# Side-chain chemistry at a minibinder–hydrolase interface

A site built from helix, strand and loop asks a binder to solve several chemical problems at once: covering nonpolar side chains, pairing with exposed backbone and accommodating nearby charges. Here that site belongs to 2-amino-thiazoline-4-carboxylic acid hydrolase from Alphaproteobacteria, and the binder is a helical protein of 76 residues.

Target sequence: MNVLEDYMVDPRLSLLDKTRIQAQVLVPVLRALRVELGKEKADAIVKQALRDWSKQLFADVGGRVEGSARRKWAAMHTALADVTEREVKVEMRRHDKEALEFDVTHCRFAEFFRALGEPELGALLVCATDFDIVAAGGSEVSLSRDQTLMQGAPSCTFRYAFAPRS

Starting binder: MELSELAEALKEVLREEGVSPELAQPIQYGAGFQNDMETLEELAEVLRAQAKRKSFSPEEREKVRRLADAVEERAQ

None of these binders has been made or assayed; all structures and binding effects are predictions. Each variant is built from the baseline, the best design so far, and compared with it.

## Helix 2 and its surroundings

The first variant combines L to G at position 3, F to Y at position 33 and N to Y at position 35, and ranks far worse. Binder G3 only grazes target H95 and D96, which leucine covers. Binder Y33 keeps target W73, H77 and L100 but loses F102 and Y160, while binder Y35 trades a backbone hydrogen bond to target R165 for packing against R70 and F162. The three effects cannot be separated.

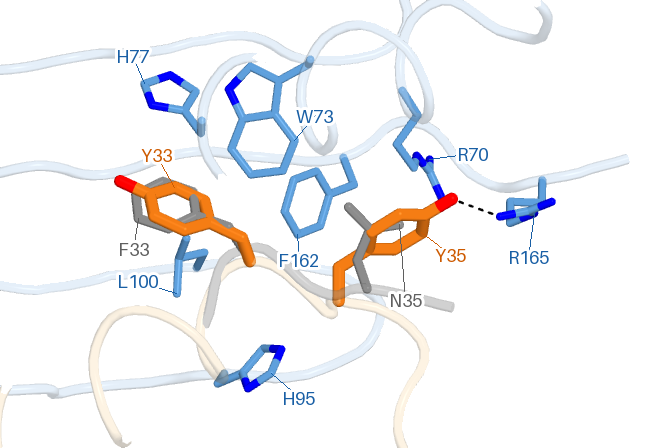
F to Y at position 33 and N to Y at position 35 near target W73, H77 and F162, with old side chains gray, new ones orange and target residues blue. These views use one predicted model apiece and draw its polar contacts as dashes; the discussion ignores those that don't recur across predictions.

G to A at position 32 is computed to be unfavorable. The backbone hydrogen bond to target H95 survives, and the methyl group meets target M92 and L100, but binder E22 loses its backbone hydrogen bond to target R86. Even this small addition may displace a closely fitted helix.

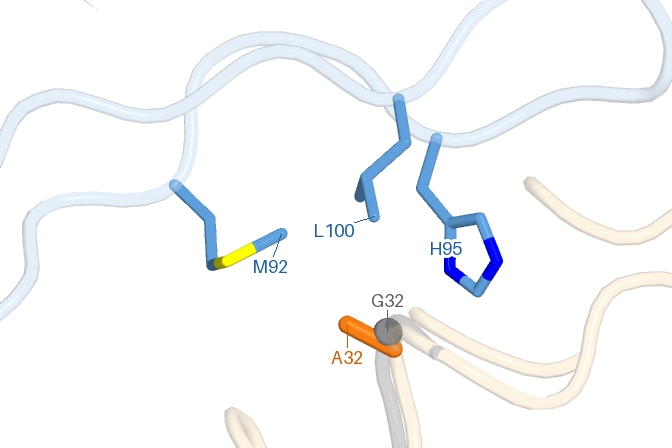
G to A at position 32 beside target M92, H95 and L100.

Together, P to W at position 26, G to I at position 32 and D to E at position 36 are predicted to destabilize the complex greatly. The original residues respectively pack against target R86, hydrogen-bond to H95 and form a salt bridge with R71. The variant cannot be placed reliably, so crowding at position 32 is only a possible cause.

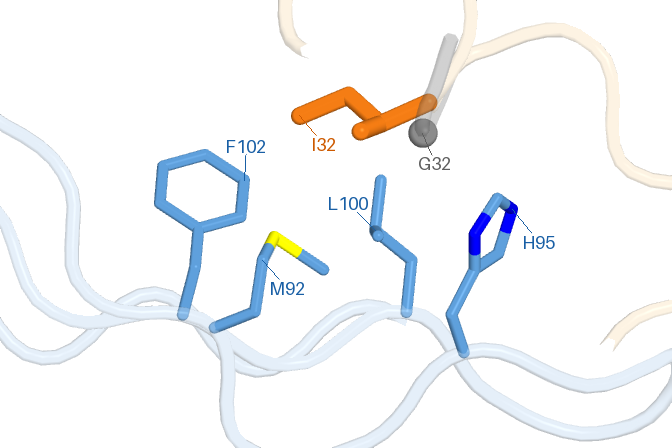
G to I at position 32 among target M92, H95, L100 and F102.

For G to A at position 32, Q to N at position 34 and N to T at position 35, the predicted effect is strongly negative. Alanine again meets target M92 and L100. The shorter binder N34 loses hydrogen bonds to target T78 and H95, and threonine exchanges the bond to target R165 for contact with W73 and F162. The loop mutations probably compound the cost of alanine.

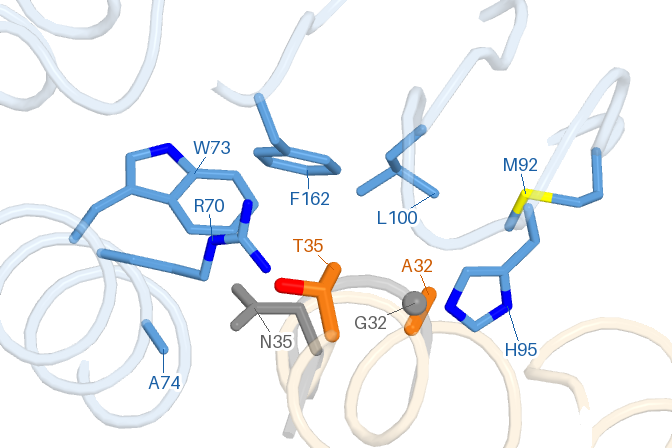
N to T at position 35 and G to A at position 32 near target W73, M92 and F162.

L to A at position 23 ranks worse. Leucine only brushes target R86, yet without it binder E22 loses its backbone bond to that arginine and binder F56 its packing. The leucine may therefore help position its neighbors.

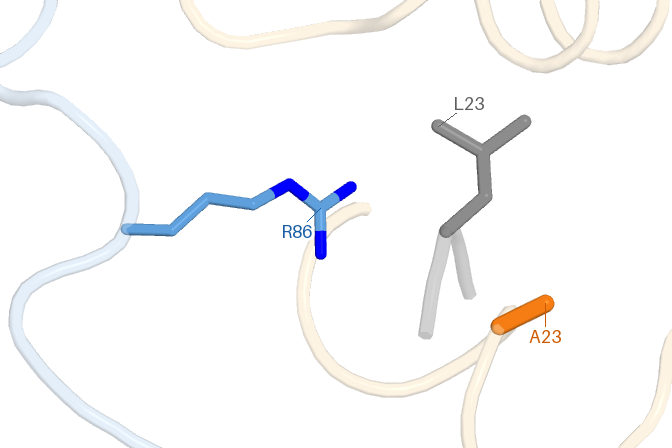
L to A at position 23 near target R86.

## The aromatic center and the adjacent helix 1

A variant with E to L at position 22, F to A at position 33 and R to M at position 53 is computed to be highly unfavorable. It has no dependable binding geometry. Originally, the glutamate bonds to target R86, the arginine rests on A81, and the phenylalanine sits among W73, H77, L100, F102 and Y160. Emptying this largely aromatic pocket is a plausible cause, though not an isolated one.

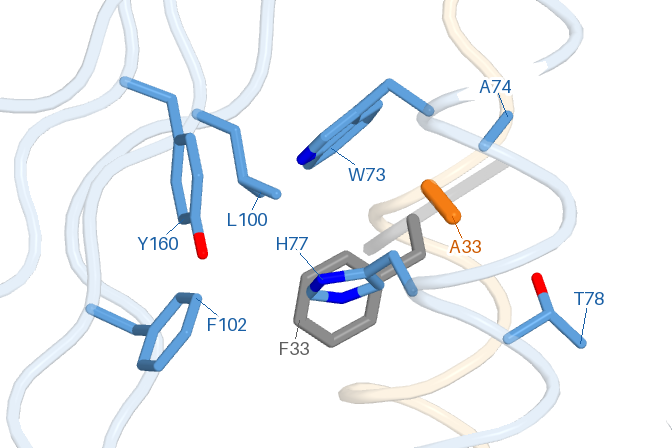
F to A at position 33 among target W73, H77, F102 and Y160.

Pairing Y to F at position 29 with N to Y at position 35 ranks far worse. In the baseline, binder Y29 covers target V88, V90 and F102, and binder N35 bonds to target R165. The new complex is too uncertain to distinguish the missing hydroxyl from the added bulk.

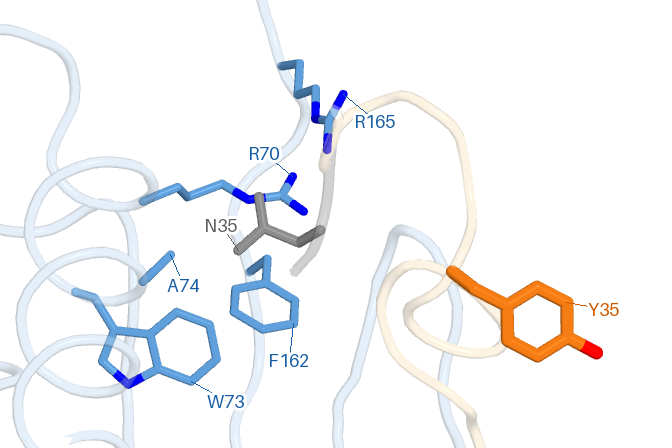
N to Y at position 35, overlaid on the earlier design's pose, near target R70, W73, F162 and R165.

F to Y at position 33 with S to Q at position 55 is predicted to stabilize the complex, and both mutations enter the baseline. Tyrosine retains all the pocket partners of phenylalanine. The longer binder Q55 keeps target R86, adds a backbone hydrogen bond to it and reaches E85. Nearby, binder R53 gains a salt bridge with target D82, and binder K54 meets target E85. The new contacts suggest a benefit from this loop, although neither mutation is tested alone.

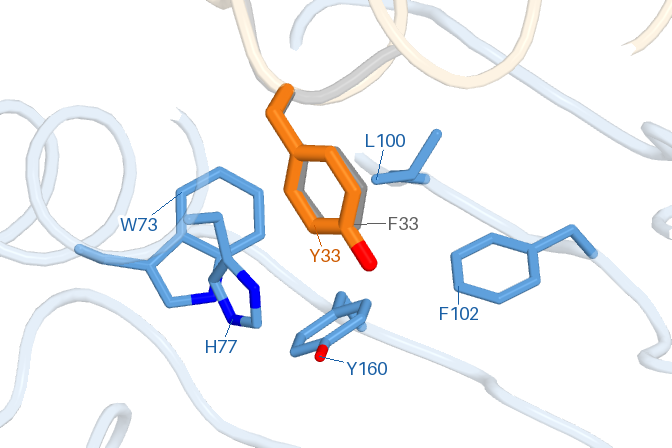
F to Y at position 33 among target W73, H77, L100, F102 and Y160.

L to A at position 3 has a large negative predicted effect. Packing shifts from target H95 and D96 to D96 and K97, and the distant salt bridge to target D82 disappears, as does the backbone bond from binder E22. New contacts, including binder E38 with target R165, do not compensate. Leucine's reach toward target H95 probably helps seat the whole binder.

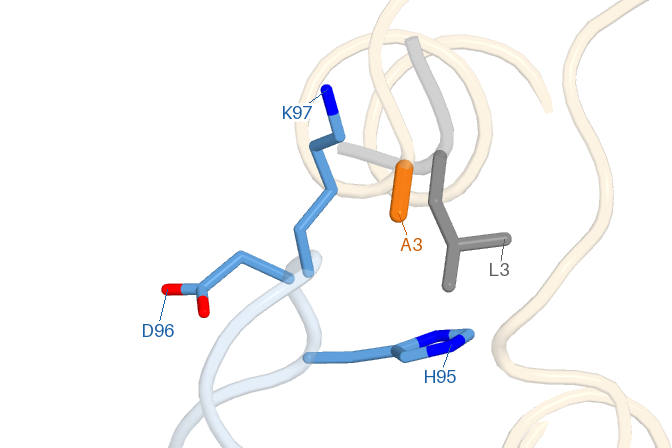
L to A at position 3 beside target H95, D96 and K97.

With E to S at position 22 and Y to L at position 33, the design ranks far worse. Serine scarcely reaches target R86. Leucine contacts target W73, H77 and T78 but misses L100, F102 and Y160, while binder Y29 leaves target V88 and V90. A branched aliphatic group seems a poor substitute for a flat ring, though serine may share responsibility.

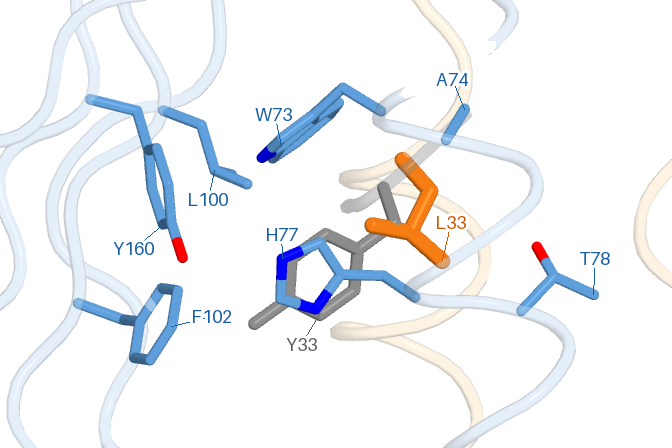
Y to L at position 33 among target W73, H77, T78 and F102.

## The binder's loops and periphery

N to Q at position 35 is computed to be favorable and is carried forward. The amide side chain, now longer by a methylene, packs against target F162 instead of R70, its partner in the preceding baseline. Binder Q25 gains target V90, although binder Y33 loses target Y160 and binder Q34 its bond to target T78. Extra reach with retained polarity may suit this position.

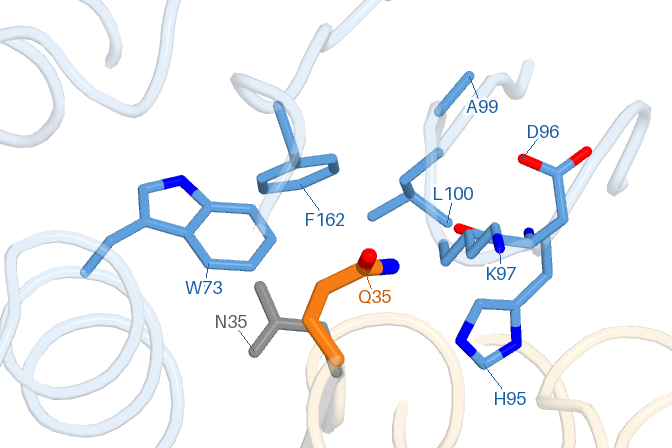
N to Q at position 35 near target W73, H95, D96 and F162.

A to G at position 75 leaves the ranking essentially unchanged, so the baseline stands. At this end of helix 4, neither residue makes lasting contact with the target.

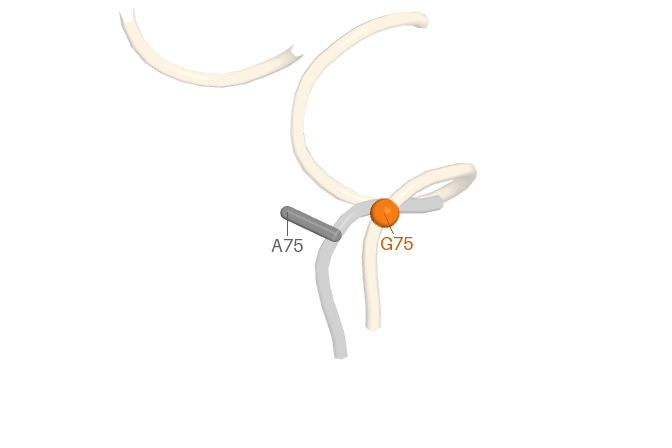
A to G at position 75, with no target residue close enough to draw.

The predicted effect of P to H at position 21 with K to R at position 54 is neutral, and neither is kept. Position 21 stays off the interface. Arginine preserves lysine's hydrogen bonds to the backbone of target P11 and L13 and adds R12, but loses packing on V83. Either cationic donor appears adequate.

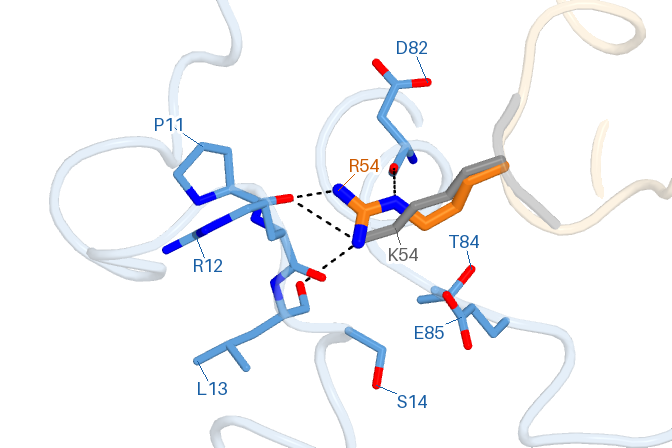
K to R at position 54 beside target P11, R12, L13 and E85.

## The target's strand and flanking helix

Q to L at position 28 ranks about level with the baseline and is not retained. Both side chains merely skim target M92, so leucine presumably buries little additional surface.

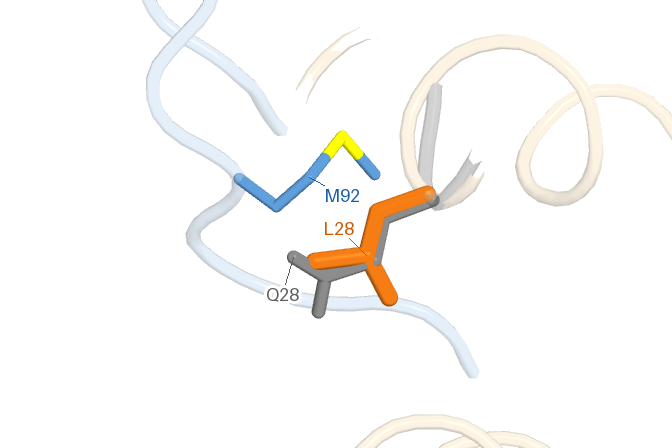
Q to L at position 28 near target M92.

Y to V at position 29 is predicted to destabilize the complex. Valine keeps target V90 but loses V88 and F102, and contacts from binder E22 and P26 to target R86 lapse. Spanning this hydrophobic patch appears to take a larger side chain.

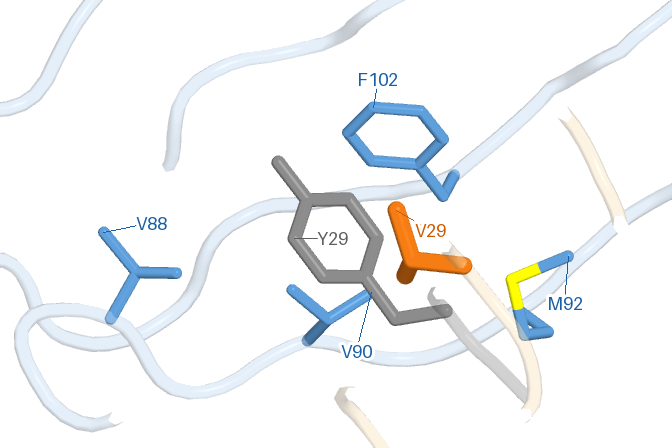
Y to V at position 29 near target V88, V90, M92 and F102.

Combining Q to H at position 34 with R to M at position 53 is computed to be neutral, leaving the baseline in place. Histidine gives up the backbone bond to target H95; methionine keeps target A81 but cannot form the salt bridge with D82. Gains elsewhere, including a salt bridge between binder E38 and target R165, may offset these losses.

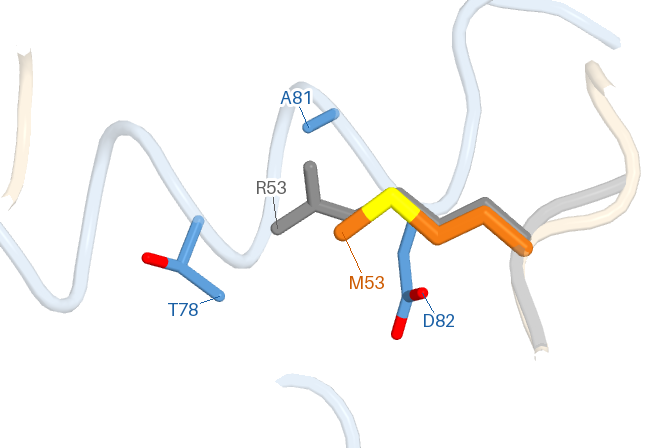
R to M at position 53 beside target T78, A81 and D82.

The variant carrying P to Q at position 26, Q to H at position 34 and A to V at position 70 ranks better and becomes the baseline. Binder Q26 maintains packing on target R86 and adds a hydrogen bond to the backbone of V88, while binder Q25 bonds to the backbone of target M92. Histidine makes only glancing contact, and position 70 remains outside the interface. Amides pairing with the strand offer a likely explanation, but no mutation is isolated.

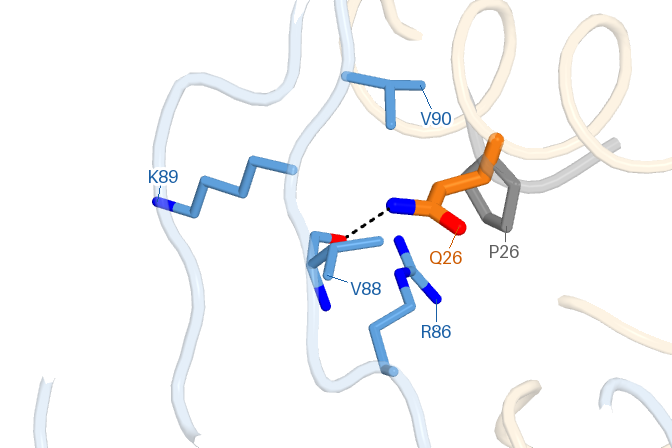
P to Q at position 26 beside target R86, V88, K89 and V90.

L to I at position 23 makes no appreciable predicted difference and is not adopted. Both isomers lie at the fringe of target R86. Given the alanine result, hydrophobic bulk seems to matter more here than branching.

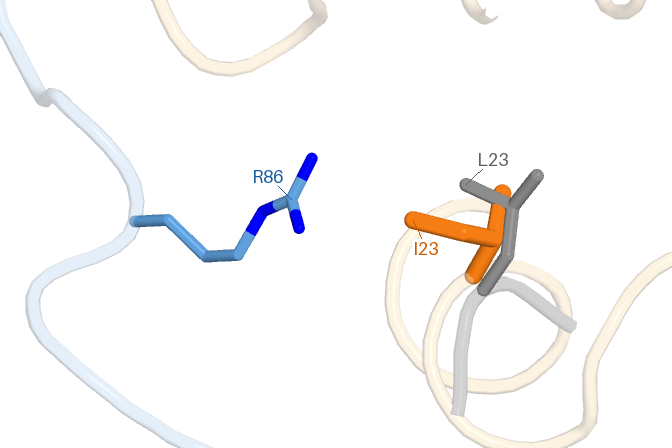
L to I at position 23 near target R86.

## The interface as a whole

The best design ranks far better than the start and has a confidently predicted interface. Its new residues are Q26, Y33, H34, Q35, Q55 and V70.

Final binder: MELSELAEALKEVLREEGVSPELAQQIQYGAGYHQDMETLEELAEVLRAQAKRKQFSPEEREKVRRLADVVEERAQ

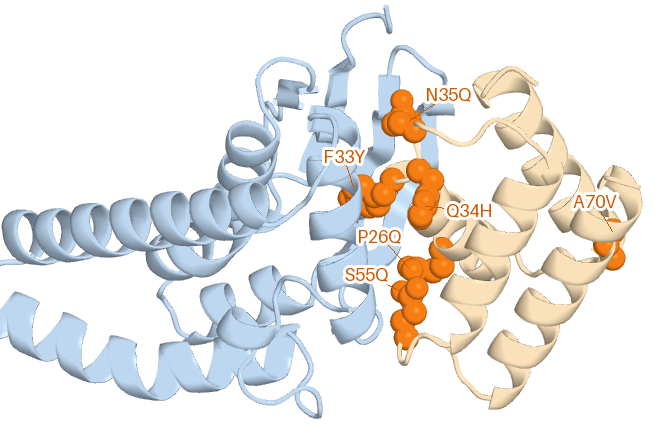
The final complex, with the target pale blue, the binder pale orange and side chains that differ from the start as orange spheres.

The predictions favor an aromatic center: a ring at binder position 33 against target W73, H77, L100 and F102, and tyrosine at position 29 across target V88 and V90. They also favor glycine at position 32, leucine at position 3 against target H95, and a bulky aliphatic residue at position 23.

Around this center, they favor long polar side chains. Glutamine at position 35 has the most direct support, and in the final model it packs against target W73 and F162 and hydrogen-bonds to H95, D96 and R165. Binder Q26 along the strand and Q55 beside target R86 are supported only in combinations. Binder E22 and E60 pair with the charge of that arginine, and lysine or arginine at position 54 suits the target backbone near L13.

The predictions argue against shrinking positions 3, 23 or 29, enlarging position 32 and, less directly, removing the ring at position 33 or introducing tyrosine at position 35.